Mutating a minibinder against Hypoxic response protein 1

The target is Hypoxic response protein 1 from Planctomycetia.

Target sequence: MKLKDVMTTHVRGISADESVRNAAEAMSQMQVGSLPVFRDGKPIGIITDRDIVVRCVAAGLDCSQTPCRQAMTGELITLPETTDIEAAASAMEERQIRRLLVTGENYDIVGIVSVGDIAANSGSQKVCAELIERMSVPAEPVRFEAVQ

Starting binder sequence: PNSFKWDGQTYVQTAEIKEDKEKYLLIVDVVDNNGNEYYVEVEQIDDVVHFFLNDKETKKFYADVASFKLESPEKLSFDQLYQVYQIFLERLR

In silico complex, binder last:
Amino acid sequence: MKLKDVMTTHVRGISADESVRNAAEAMSQMQVGSLPVFRDGKPIGIITDRDIVVRCVAAGLDCSQTPCRQAMTGELITLPETTDIEAAASAMEERQIRRLLVTGENYDIVGIVSVGDIAANSGSQKVCAELIERMSVPAEPVRFEAVQ
Amino acid sequence: PNSFKWDGQTYVQTAEIKEDKEKYLLIVDVVDNNGNEYYVEVEQIDDVVHFFLNDKETKKFYADVASFKLESPEKLSFDQLYQVYQIFLERLR
Repeated sequence: MKLKDVMTTHVRGISADESVRNAAEAMSQMQVGSLPVFRDGKPIGIITDRDIVVRCVAAGLDCSQTPCRQAMTGELITLPETTDIEAAASAMEERQIRRLLVTGENYDIVGIVSVGDIAANSGSQKVCAELIERMSVPAEPVRFEAVQ
Repeated sequence: PNSFKWDGQTYVQTAEIKEDKEKYLLIVDVVDNNGNEYYVEVEQIDDVVHFFLNDKETKKFYADVASFKLESPEKLSFDQLYQVYQIFLERLR
């Protein structure tokens, strides 16, 4: 099973400078929970309905004035749509990434996949359940050590 | 030689790392197992350092092969970007 078999399709990107409200409207119109966020033609993040609730609404910010780059998740990788879902799960675990963007033949963004999407479609639910459990913790920040 | 693995391929650094002071990123020329040429842009965007892999000939975006979270969005020095690249090599070898 490949990423193209499990990915969310019909993903239109949103600009990093567009409002969180515009992202929510786009999610509603397309009936998706996530959008890729773009700056200068590059995917720089993913904004989710959870991001909007937690980082804008719960934070008391005005969603019509808050840009997507402020609420998005910047930690991502991309993988080709022909990638096996088990290989994708391993890459996500190694890099502690909960969502990835899927590229097509022309390297355009054609989909979004979460760890949950892989788990729901895996033939080995035990392995995928263990993977989901291990990935519930956010990635640790890079630290720069003091001079020693 | 400096190398990293992504999506079943090994990418080997082929030249000295370049600094692009206008875009404020590092450029790392690499080649895959088949001799295809790319460059990696090591770029901080807010509190994340991305590793954008681009086709050398067309300059088209190919992949984001790693993303590393930072403690803050404060702008890193080039020396710190070099340190992040070394961490990348250690983790993706």

Every structure and outcome here comes from computer prediction, with nothing measured in the lab.

1. What does F61M do to the starting design? The variant is expected to be a much weaker binder. Phe61 sits in a binder loop and rests against the target's Pro43, and with methionine there, no reliable bound arrangement is predicted. Aromatic rings stack well on proline, and a flexible chain may be a poor substitute for that flat face. The starting sequence remains the working design.

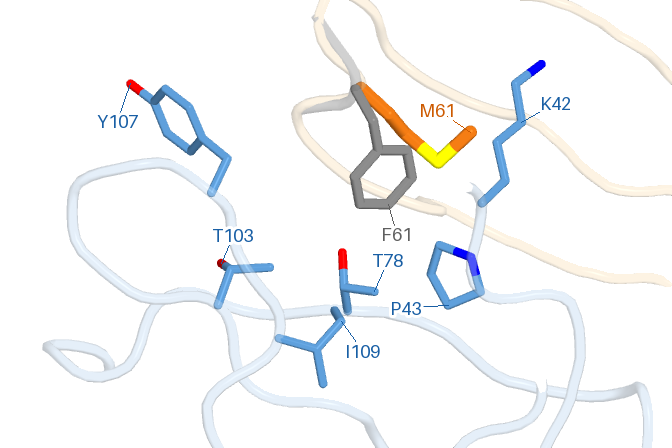
F61M overlaid on the working design's pose, with the old side chain in gray, the new one in orange and target residues, including Lys42, Pro43 and Tyr107, in blue. Each close-up shows one of several predicted models, with close polar atoms joined by dashes; the text goes by what most predictions agree on, which may be fewer bonds.

2. How do F61Q and F68W fare together? Predicted affinity decreases sharply, and the binder can no longer be placed with confidence. Glutamine removes the ring that met the target's Pro43, while tryptophan enlarges a strand 7 residue that lay against the target's Val142. The previous variant suggests that losing Phe61 could be enough, so F68W cannot be judged separately.

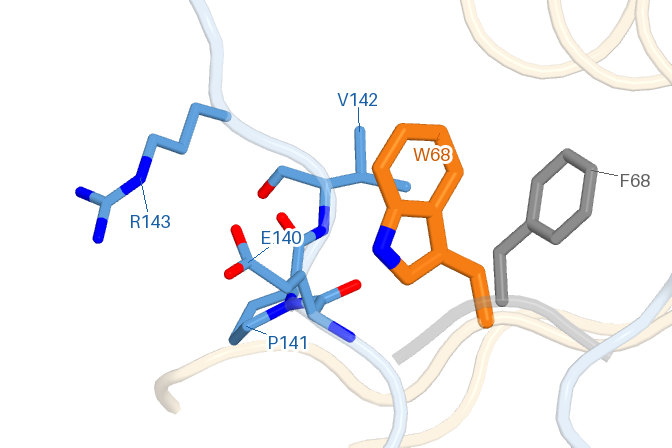
F68W overlaid on the working design's pose, beside target residues Glu140 to Arg143.

3. What about H50V, in the binder's strand 6? It ranks far worse. His50 lies against the target's Ile44, whereas the valine variant has no dependable docking to inspect. Valine might seem a natural partner for isoleucine, but it is shorter than histidine and its side chain cannot form hydrogen bonds. Either reach or polarity could be what is missing.

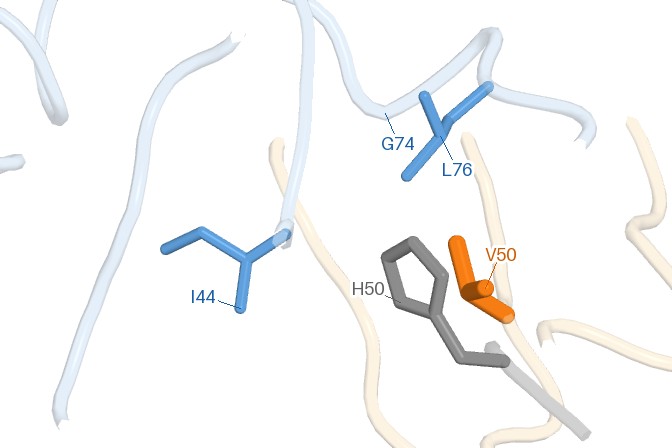
H50V with target residues Ile44, Gly74 and Leu76.

4. How does the binder's strand 7 respond to A66I? The mutation is computed to be highly unfavorable. Ala66 only grazes the target's Leu76 and Ile77, and with isoleucine the binding geometry becomes uncertain. Light contact need not mean spare room: a bulky, branched side chain may push this strand away from the target backbone it pairs with.

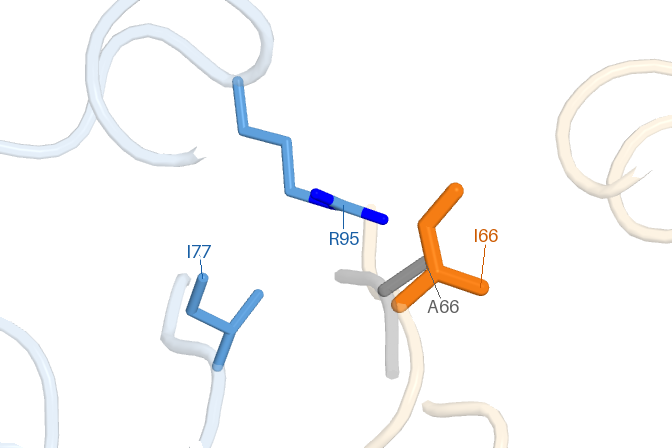
A66I with target residues Ile77 and Arg95.

5. What happens with F61L? It is expected to reduce affinity greatly. The binder loop's contact with the target's Pro43 gives way to a complex too uncertain to interpret. Leucine, like methionine, keeps the position hydrophobic, which suggests that the size or flatness of phenylalanine matters beyond its greasiness.

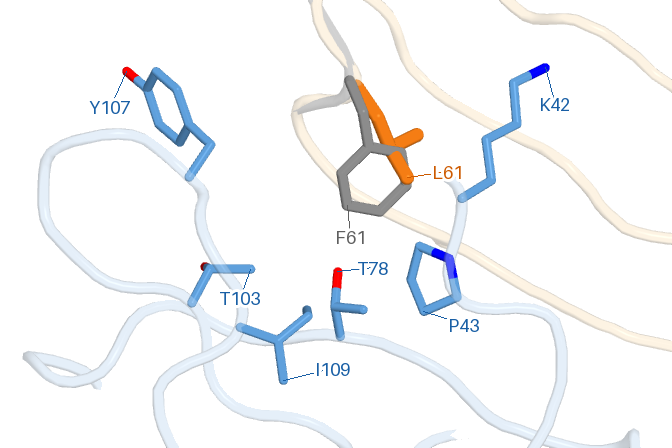
F61L overlaid on the working design's pose, near target residues Lys42, Pro43 and Tyr107.

6. What does L92Y do in the binder's helix? Predicted affinity increases, and this variant becomes the working design. Leu92 touched the target's Arg95, while Tyr92 lies against both Glu94 and Arg95. Elsewhere, the backbone of the binder's Lys5 gains a hydrogen bond to Arg95, and its Trp6 slips off the target's Pro80. Tyrosine may simply fit this target helix better than leucine, though no single contact is established as the cause.

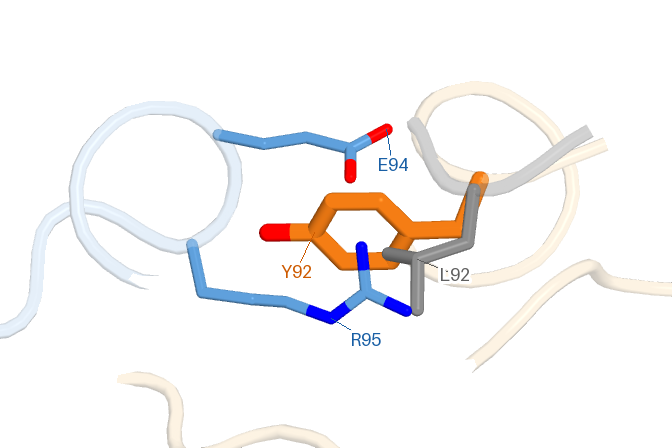
L92Y with target residues Glu94 and Arg95.

7. How does E71D compare with the working design? It ranks far worse. Glu71, in a binder loop, forms a salt bridge with the target's Arg143, but the aspartate variant yields no trustworthy complex. The charge is unchanged and the side chain is one carbon shorter, so the pairing probably depends on glutamate's reach.

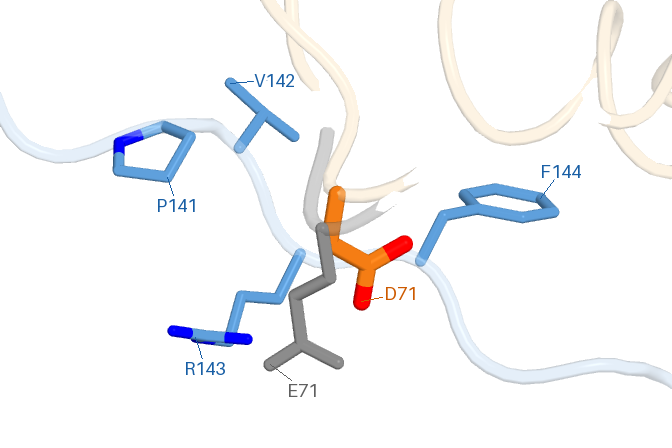
E71D with target residues Pro141 to Phe144.

8. Where does F61N land? This variant is expected to be a far weaker binder. A small polar amide replaces the ring that covered the target's Pro43, and the prediction settles on no convincing placement. Methionine, leucine and asparagine each fare badly as single mutations, strengthening the inference that this binder loop needs its aromatic ring.

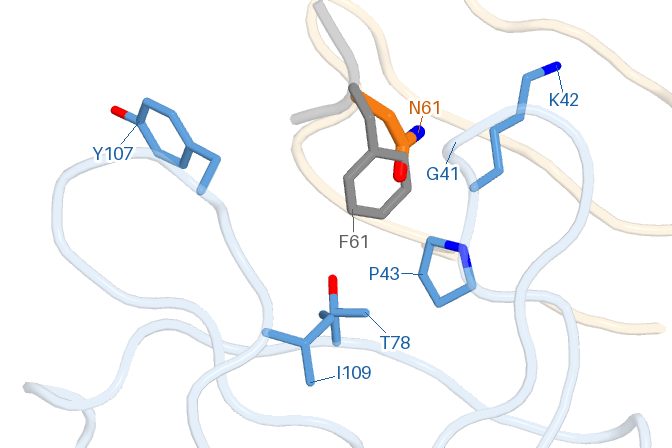
F61N overlaid on the working design's pose, near target residues Gly41, Lys42 and Pro43.

9. What comes of pairing D7S with Y62V? The pair is expected to enhance affinity, and both mutations join the working design. In a binder loop, Asp7 brushed the target's Leu79, Pro80 and Thr83, and serine brushes only the first two. On strand 7, Val62 meets the target's Tyr107, as tyrosine did. These contacts do not explain the gain, and neither mutation can take the credit alone.

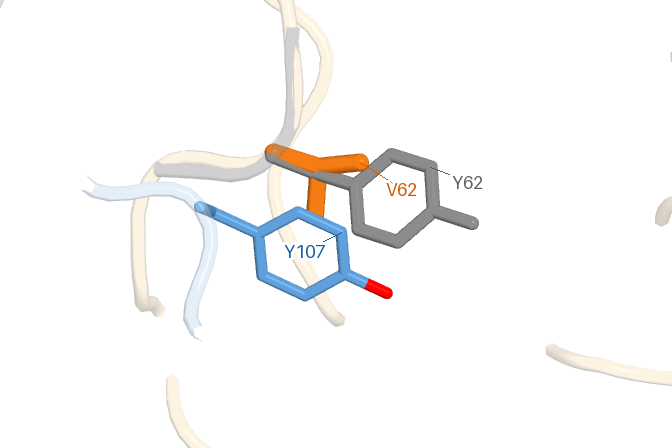
Y62V with target residue Tyr107.

10. What is the effect of V48T with K69P? Predicted affinity decreases. On the binder's strand 6, Val48 touched the target's Gly74 and Glu75, while threonine keeps only Gly74. On strand 7, Pro69 retains lysine's contacts with the target's Glu75 and Pro141 and its backbone hydrogen bond with Val142. The binder's Glu71 also picks up Pro141. The cost might come from reduced packing, a constrained backbone or the loss of a positive charge near Glu75.

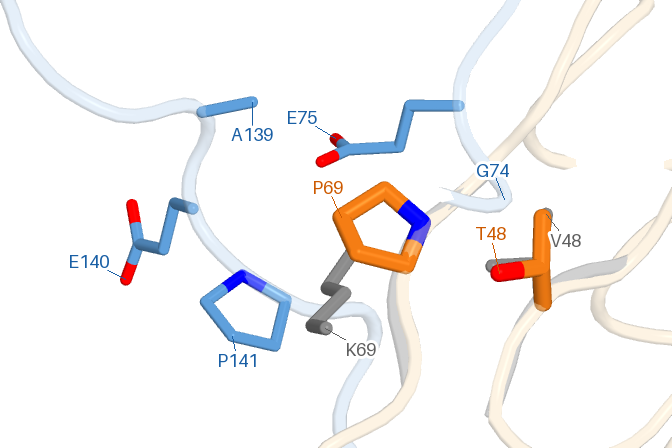
K69P and V48T with target residues including Gly74, Glu75 and Pro141.

11. How does Y92I play out? Predicted affinity is essentially unchanged, so the working design keeps tyrosine. Isoleucine holds the helix contact with the target's Arg95 but gives up Glu94. The binder's Trp6 gains a hydrogen bond to the target backbone at Thr78, while its Lys60 loses one at Asn106. Apparently neither an aromatic ring nor the Glu94 contact is essential here.

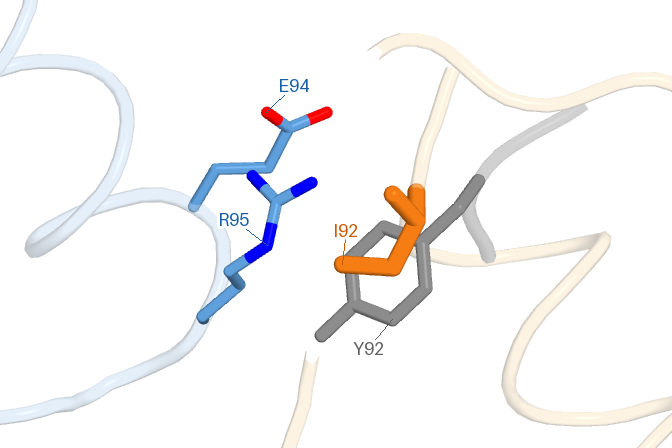
Y92I with target residues Glu94 and Arg95.

12. What does D64V do on the binder's strand 7? It is computed to be favorable and is carried into the working design. Asp64 leaned on the target's Leu76 and used its backbone to hydrogen bond with Thr78. Valine preserves that bonding and nestles against Leu76, Ile77 and Thr78. A strand-favoring, nonpolar residue plausibly suits this largely hydrophobic stretch better than a charge does. The gain comes even though the binder's Lys5, Val48 and Lys60 lose contacts with the target's Arg95, Glu75 and Asn106, respectively.

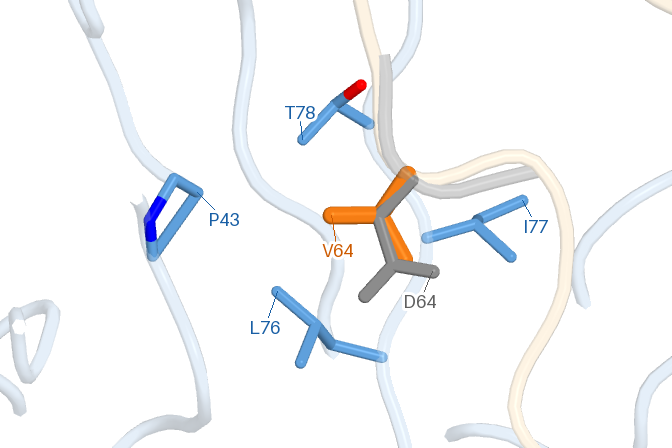
D64V with target residues Pro43, Leu76, Ile77 and Thr78.

13. And V64Q combined with Q83L? This variant ranks far worse. Gln64 keeps the backbone pairing with the target's Thr78 and adds a hydrogen bond to the backbone of Leu76, but loses valine's snug fit against Ile77 and Thr78. In the binder's helix, Leu83 touches the target's Phe144, as glutamine did. The binder also loses a salt bridge from Glu43 to the target's Lys42 and a hydrogen bond from His50 to the target's Ile44 backbone. Poorer packing at position 64 is a likely contributor, though Q83L may share the blame.

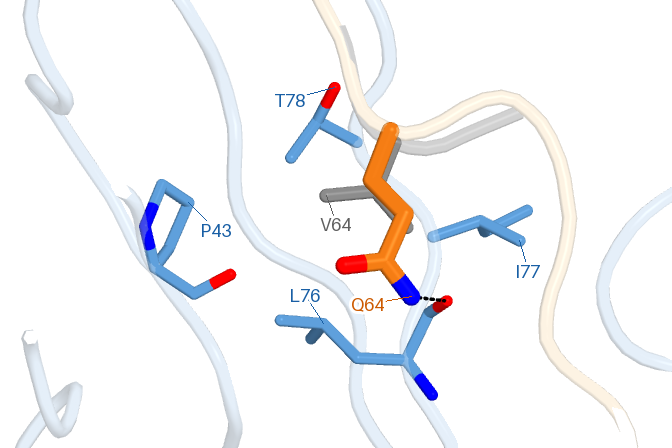
V64Q with target residues Pro43, Leu76, Ile77 and Thr78.

14. What follows from W6R and S67L? Together they are expected to reduce affinity substantially. On the binder's strand 1, Trp6 covered the target's Leu79 and Pro80, and arginine trades that for a hydrogen bond to the Thr78 backbone. On strand 7, Leu67 touches the target's Glu75 and Leu76 but lacks serine's hydrogen bond to the Leu76 backbone. Other contacts shift too: the binder's Lys69 gains a salt bridge with Glu75, while its Glu43 loses one with the target's Lys42. Losing either the large ring or the small hydroxyl could account for the drop.

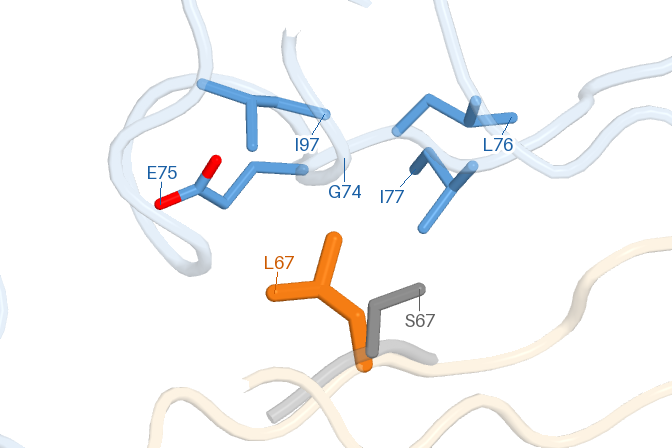
S67L with target residues Gly74 to Ile77 and Ile97.

15. How do F52N and A66V affect the design? The result is expected to be a weaker binder. On the binder's strand 6, Phe52 lay along the target's Lys42, which asparagine hardly reaches. Val66 meets the target's Arg95, where alanine only skimmed Leu76 and Ile77. Among other shifts, the binder's His50 moves its hydrogen bond from the target's Ile44 backbone to that of Gly74. Lost aromatic packing and crowding at position 66 are both plausible causes.

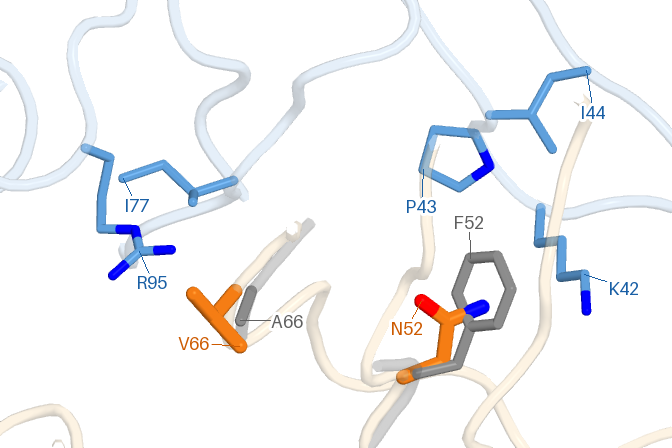
A66V and F52N with target residues including Lys42, Ile77 and Arg95.

16. What does L70M change? The variant ranks about the same, and leucine stays. From its binder loop, Leu70 touches the target's Phe144. Methionine keeps that contact and adds Val142, while the binder's Lys69 loses touch with the target's Pro141. Either hydrophobic side chain seems to serve.

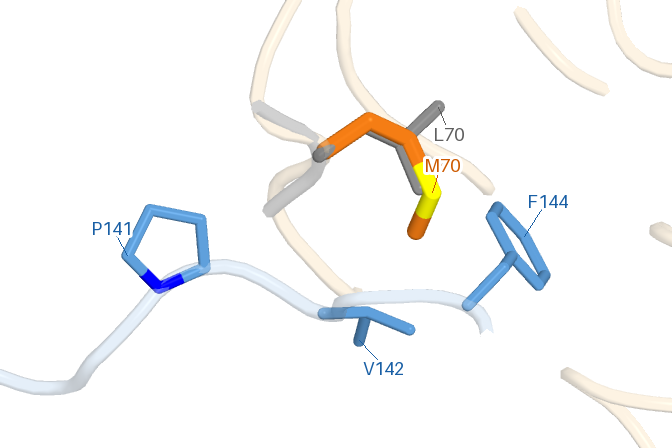
L70M with target residues Pro141, Val142 and Phe144.

The best design overall carries D7S, Y62V, D64V and L92Y, and is expected to be a much stronger binder than the start.

Final binder sequence: PNSFKWSGQTYVQTAEIKEDKEKYLLIVDVVDNNGNEYYVEVEQIDDVVHFFLNDKETKKFVAVVASFKLESPEKLSFDQLYQVYQIFLERYR

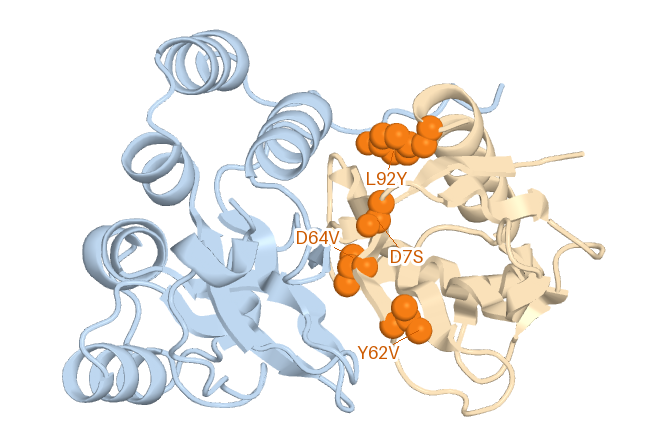
The final complex, with the target in pale blue, the binder in pale orange and the side chains that differ from the start as orange spheres.

What does this target want from a binder? The predictions favor a strand, spanning binder positions 62 to 69, whose backbone hydrogen bonds with the target's Thr78, Arg95 and Val142. Along it, they prefer nonpolar valine at 64 and small alanine at 66. They also favor an aromatic Phe61 against the target's Pro43, His50 against its Ile44, and the full length of Glu71 for pairing with its Arg143.

The binder's Trp6, Phe52 and Ser67 look worth keeping for their rings or hydroxyl, although each is changed only alongside another mutation. Its Leu70, Leu76, Gln80, Gln83 and Val84 gather around the target's Phe144. There is some freedom at binder position 70, where leucine and methionine rank alike, and at 92, where tyrosine and isoleucine do. The predictions argue against removing the ring at 61, putting valine at 50, placing a polar residue at 64, adding bulk at 66 or shortening the acid at 71.